Student: The target is the uncharacterized Bacillus anthracis protein pXO2-32/BXB0031/GBAA_pXO2_0031.

Target sequence: CGGSSVPYKKDDTYKDSKDNFITITAENEWRVKGSQNSEANYKVESTEYKGDSHSVVAISVKEKINGSDPLLVVNDYHYYILSPRENGFSLTPIGTSHPNSAQWKEFQEGFKGANDKEEFLKKEVANVNKQNIFKKTN

Starting nanobody, numbered sequentially: EVQLLESGGGEVQPGGSLRLSCAASGFTFSDYVMSWYRQAPGKQREWVSTIFSDGRTNYAESVKGRFTISRDNAKNTLYLQMSSLRAEDTAVYYCAKLDIVEIVLGIYEIKEVYWGQGTLVTVKP

Modelled complex:
Amino acid sequence: CGGSSVPYKKDDTYKDSKDNFITITAENEWRVKGSQNSEANYKVESTEYKGDSHSVVAISVKEKINGSDPLLVVNDYHYYILSPRENGFSLTPIGTSHPNSAQWKEFQEGFKGANDKEEFLKKEVANVNKQNIFKKTN
Amino acid sequence: EVQLLESGGGEVQPGGSLRLSCAASGFTFSDYVMSWYRQAPGKQREWVSTIFSDGRTNYAESVKGRFTISRDNAKNTLYLQMSSLRAEDTAVYYCAKLDIVEIVLGIYEIKEVYWGQGTLVTVKP
């Protein structure tokens, strides 16, 4: 069952165009260092919302390392479509875990009703005009 | 035009309590992240607390457990309830509207801060 693992190797490091860094620290954990000098350990959990190559992950701050960021909130889940790329991956935001988030609920219903799960996920990625592209640095 | 007007500052004894208010106008208050900052004489302005539009809150370690941020969206008012005040809490307190954009993973970039005029809190020895 693929729900318990993220396919990226421990200690691999990725960077986006804004100098946010992700280091894979464990199967379900990332160390994230943001451009605002914030740093935290994140939980990265698989969800049932998967296609052949695209999947939804639930990502939240587990604990802060450098805790002066006024906007970084522990245990606030964010849902992303994780999409593979040539030398990395992208994250496409699709809502939050805040109870009854309309965006997230709408996504869940659309996914459950879709005949082709992978195509649904690809369409959602194409329709969102902000994606974060992470390229492997090592 | 964004307008933020703080009130409720004054002199208090150590261990005392004070409630600050910030009246907001010129924007849809309920849509924005709001914060309190403070500046002690001769020091840089520092973050105190943040409240998100959905009510989630965050606090600087130095005030956690003693200060409570809240908002009343119907009255367009931000509050800071301060208790167990100490001499190091003496500062001008500023209400702030934060224009932010999410970068990724709940990491936000602050694009602009709109400041109020400030209200002085003095904790007497």

Tutor: All structures and binding changes here are computed predictions, with no experimental test behind them.

Student: What does the first step, V104I+I107L, do?

Tutor: In the binder's CDR3 loop, V104 rests against target N20, Y80, N132 and F134, while I107 only grazes the surface. The pair is predicted to bind far better and becomes the baseline. I104 gains a backbone hydrogen bond to target Y42, and L107 meets target S38 and K64. Better seating of the loop may outweigh the hydrogen bonds lost elsewhere.

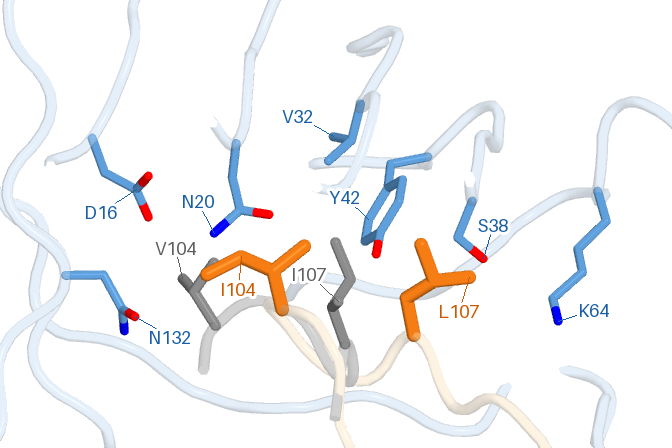
V104I+I107L near target N20, S38, Y42 and K64, with old side chains gray, new ones orange and target residues blue. In every panel, a dashed line is a polar contact in that particular model; the description keeps to bonds found in a majority of the models.

Student: What about I100V+L107F?

Tutor: I100, also in CDR3, touches target L71, and L107 touches target S38 and K64. These swaps are predicted to impair binding greatly and are dropped. No reliable binding arrangement emerges, so contacts cannot show which is responsible.

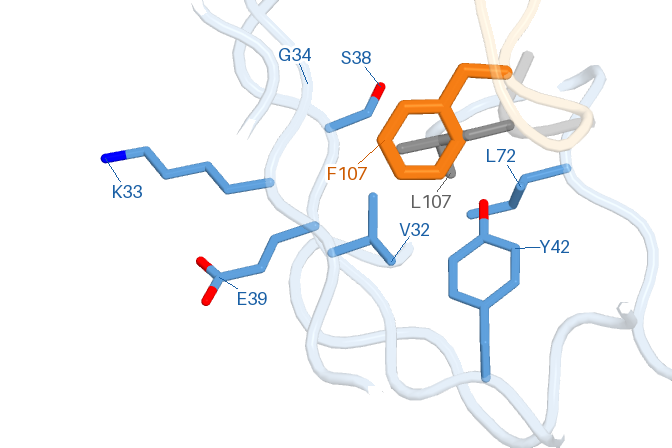
L107F near target V32, S38 and Y42.

Student: And L107I alone?

Tutor: This returns the leucine beside target S38 and K64 to isoleucine. The design is predicted to bind far worse, so leucine stays. I107 merely brushes target V32, G34, Y42 and L72. The two residues are equal in size, which suggests that branching decides the fit.

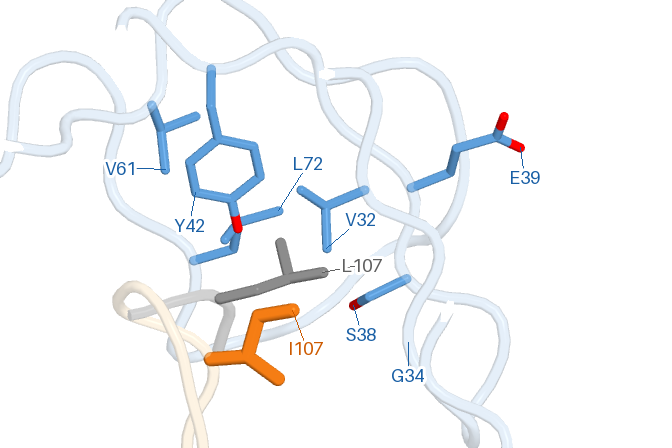
L107I near target V32, G34, Y42 and L72.

Student: How does L105I fare?

Tutor: L105, in CDR3, nestles among target Y42, Y80 and L91. Predicted binding is much worse, and the baseline stands. I105 keeps those contacts and adds target I59, though binder I110 loses target L71. The contacts do not readily explain so large a drop; branching nearer the backbone may strain the loop.

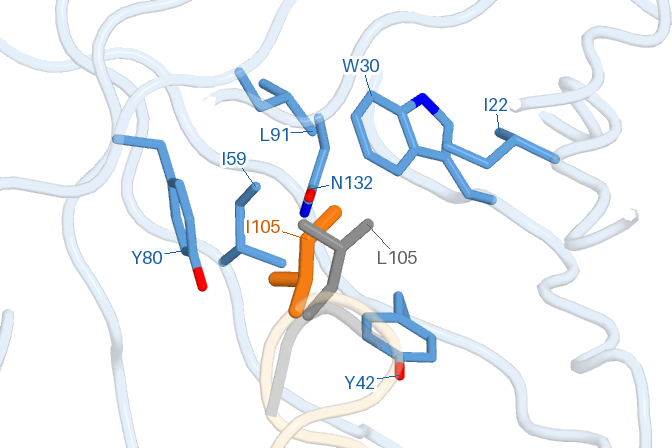
L105I among target Y42, I59, Y80 and L91.

Student: What happens with R56M+G106Y+L107T?

Tutor: R56, in CDR2, touches target V73 and forms a salt bridge with target D76. G106 skims target Y42, V61, H78 and Y80, and L107 meets target S38 and K64. The combination is predicted to bind far worse and is discarded. Its placement is uncertain, so crowding and lost packing are only possibilities.

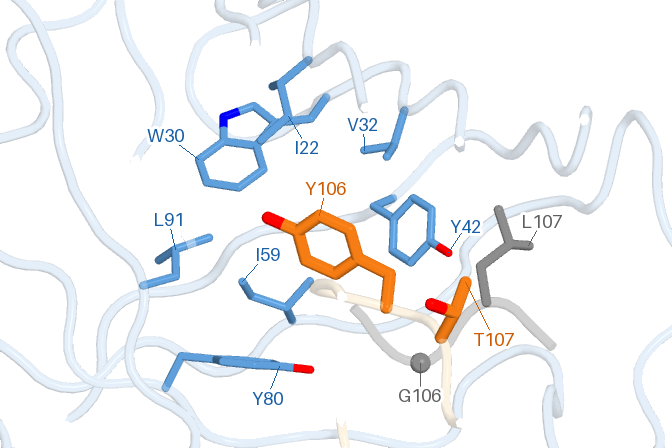
G106Y+L107T near target V32, Y42 and Y80.

Student: And R56Y+I103N?

Tutor: R56 pairs with target D76, while I103 in CDR3 lies against target G34. This step is predicted to impair binding severely and is not kept. Again there is no trustworthy pose, and neither swap can be singled out.

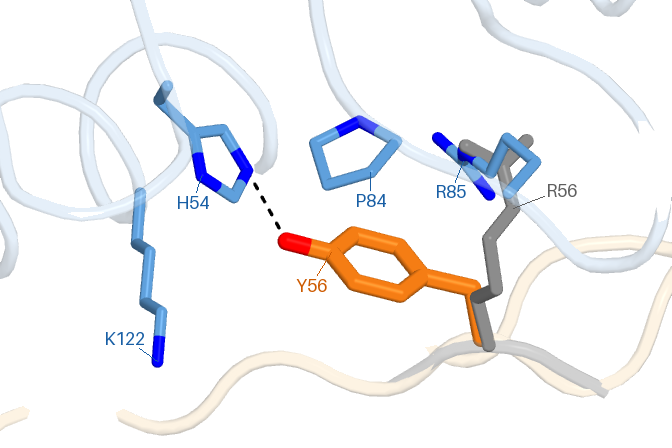
R56Y, with the old binder laid onto the new pose, near target H54, P84, R85 and K122.

Student: What does E102Y+E112G do?

Tutor: In CDR3, E102 hardly reaches target Y80, and E112 has no stable target contact. The pair is predicted to bind slightly better and becomes the baseline. Y102 hydrogen-bonds to target Y80, while G112 remains unengaged. Nearby, binder I104 trades target N20 and F134 for Y80. Tyrosine's longer reach may help, although its effect is not isolated.

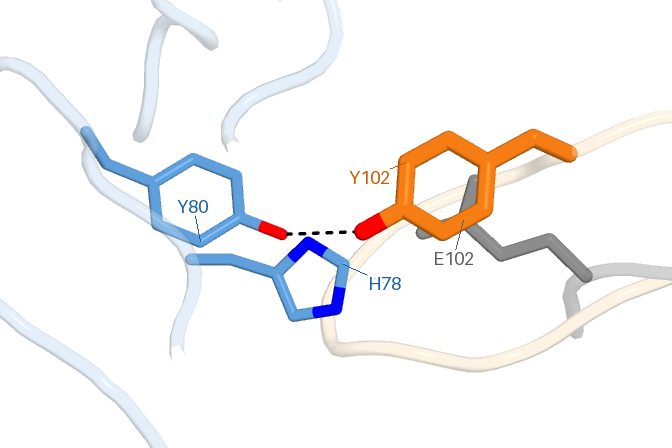
E102Y beside target H78 and Y80.

Student: What about I100V by itself?

Tutor: I100 sits against target L71. The swap is predicted to improve binding and is carried forward. V100 touches the same leucine, so contacts do not explain the gain; perhaps the smaller side chain fits more easily. This points toward L107F as the trouble in the earlier pair, though the baseline has since changed.

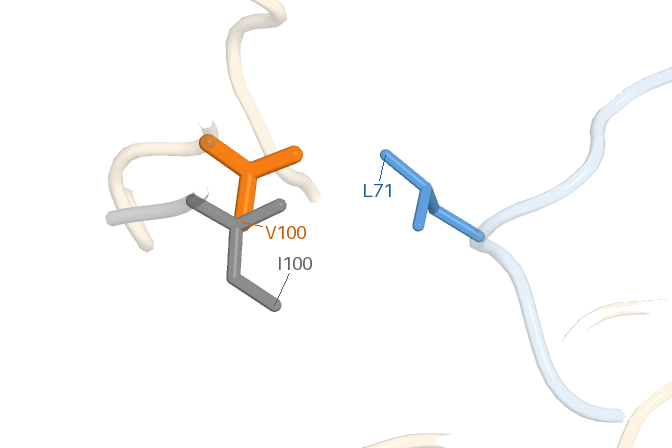
I100V beside target L71.

Student: How does D31S+S53P+I103L turn out?

Tutor: D31 in CDR1 and S53 in CDR2 make no lasting target contact, and I103 grazes target K18, N20 and N132. Predicted binding is about the same, so the baseline stays. S31 and P53 remain unengaged and L103 touches only lightly, consistent with peripheral positions.

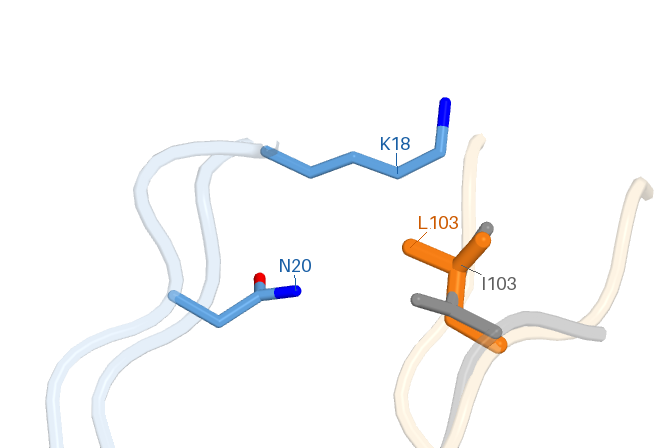
I103L near target K18 and N20.

Student: What about T50M?

Tutor: T50, in CDR2, hydrogen-bonds to the backbone of target P70. With methionine, the design is predicted to bind far worse, so threonine remains. M50 loses that bond and only skims target P70 and L71, while the binder's framework W47 loses target S68 and D69. A long side chain with no hydroxyl probably unsettles this patch.

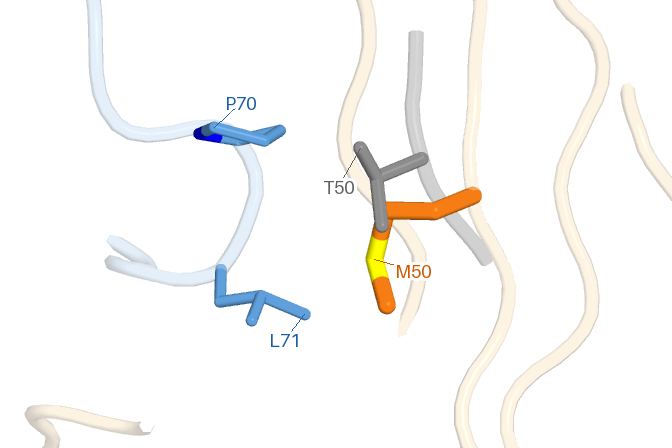
T50M beside target P70 and L71.

Student: And V101R+K111L?

Tutor: Neither CDR3 residue steadily touches the target. The design is predicted to bind about equally well and is not adopted. R101 approaches the like charge of target K18, while L111 finds no partner. Flexible, exposed side chains may soften any repulsion.

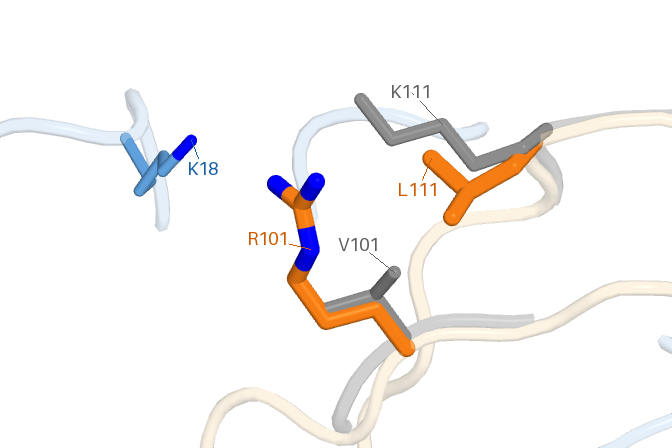
V101R+K111L with target K18.

Student: What does D31S+I103L give?

Tutor: D31 is off the interface, and I103 is at its edge near target K18. Binding is predicted to be essentially unchanged, and the baseline holds. L103 now leans on target K18. Binder R56 and N58 gain hydrogen bonds to target H98 and K64, but binder Y102 loses its bond to target Y80, so the changes may cancel.

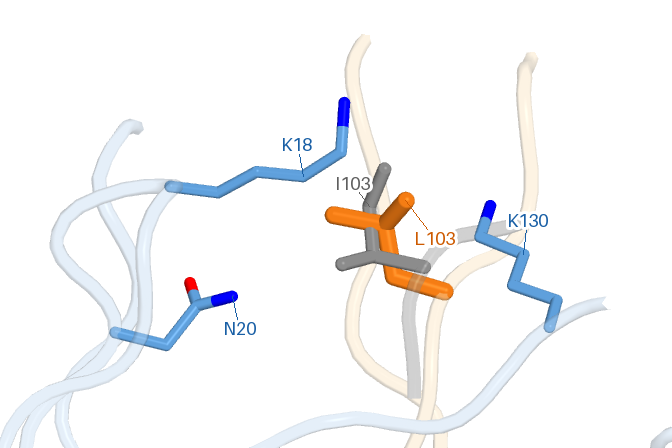
I103L near target K18, N20 and K130.

Student: What happens with G106F?

Tutor: G106, in CDR3, lightly meets target L71, L72, H78 and Y80. The swap is predicted to impair binding greatly and is dropped. F106 presses against target V61, D76, Y77 and H78, but binder I110 loses its backbone hydrogen bond to target Q36. Despite the added contacts, the ring may displace a loop that relies on glycine's small size or flexibility.

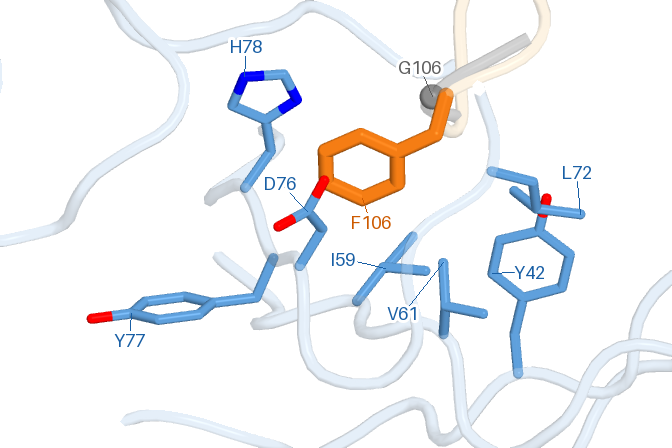
G106F near target V61, D76, Y77 and H78.

Student: How does R56Y fare on its own?

Tutor: R56 holds its salt bridge to target D76. The design is predicted to bind about as well, and the baseline keeps arginine. Y56 lies against target D76 and H98, so packing may compensate for the lost charge pair. That casts suspicion on I103N in the earlier step, although the baseline differs.

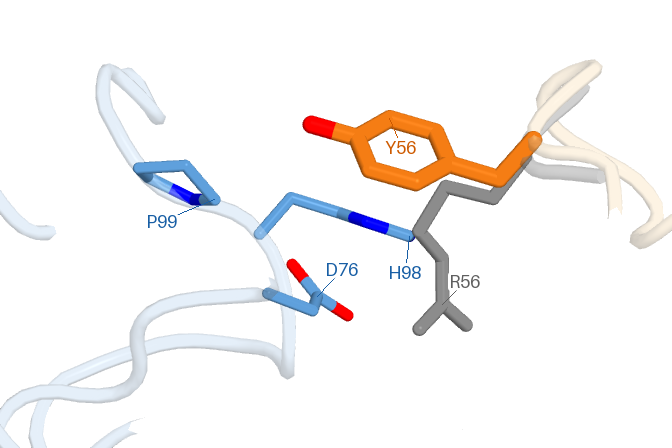
R56Y near target D76, H98 and P99.

Student: And T50L?

Tutor: This again replaces the threonine bonded to the backbone of target P70. It is predicted to bind worse and is not kept. L50 rests on target P70 and L71, but the hydrogen bond disappears, and binder W47 again loses target S68 and D69. Both replacements suggest that nonpolar bulk cannot stand in for a small hydrogen-bonding side chain here.

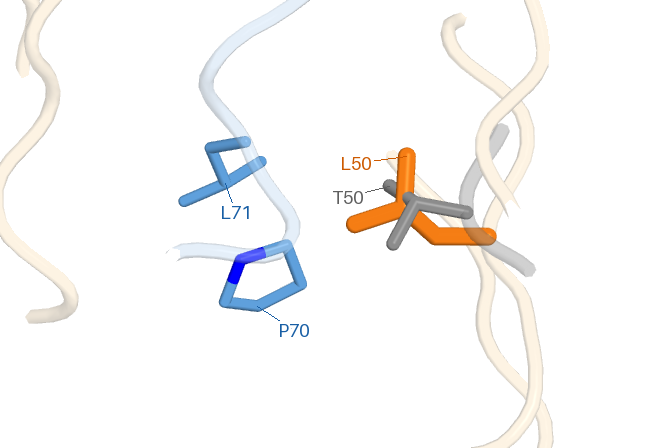
T50L beside target P70 and L71.

Student: What does I103L+K111L+V113I do?

Tutor: I103 brushes target K18, N20 and N132, while K111 and V113, further along CDR3, have no consistent target partner. Together the swaps are predicted to improve binding slightly, and all three are kept. L103 grazes target N20 and N132, and the other two remain unengaged. The contacts do not explain the gain; a subtle change in loop shape is possible.

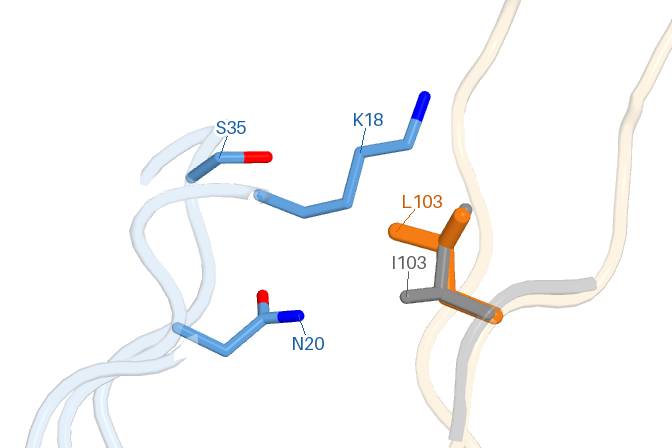
I103L near target K18, N20 and S35.

Student: Which design comes out best overall?

Tutor: That last one, which is predicted to bind far better than the start, with a confidently modelled interface. It carries I100V+E102Y+I103L+V104I+I107L+K111L+E112G+V113I, all in CDR3.

Final sequence: EVQLLESGGGEVQPGGSLRLSCAASGFTFSDYVMSWYRQAPGKQREWVSTIFSDGRTNYAESVKGRFTISRDNAKNTLYLQMSSLRAEDTAVYYCAKLDVVYLILGLYEILGIYWGQGTLVTVKP

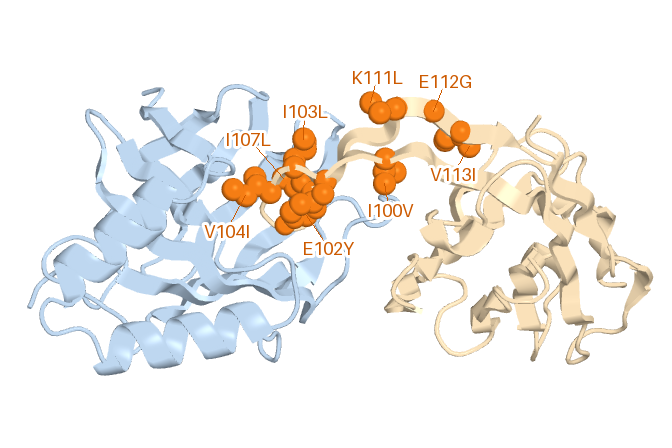
The whole final complex, with the target pale blue, the binder pale orange and the side chains that differ from the start as orange spheres.

Student: So what does this target want from a binder?

Tutor: The predictions favor a hydrophobic CDR3 of precise shape. Binder L105 sits among target I22, V32, Y42, I59, Y80 and L91, with its backbone hydrogen-bonded to both tyrosines. Beside it, they favor glycine at 106 and leucine at 107. Binder I104 and Y102 add packing and a hydrogen bond at target Y80, though neither swap is assessed alone.

A second patch centers on target P70 and L71. Binder F52, V100, Y108 and I110 surround that leucine, with valine preferred over isoleucine at 100. Binder W47 covers target S68 to P70, while the small polar side chains of binder T50 and N58 bond to the target's backbone. Binder position 56 accepts arginine or tyrosine against target D76.

The predictions argue against isoleucine at binder positions 105 and 107, aromatic bulk at 106 and probably 107, and larger nonpolar residues at 50. Peripheral positions such as 31, 101 and 111 appear more forgiving. At the core, they favor a close fit and preserved hydrogen bonds to backbone atoms over simply adding contacts.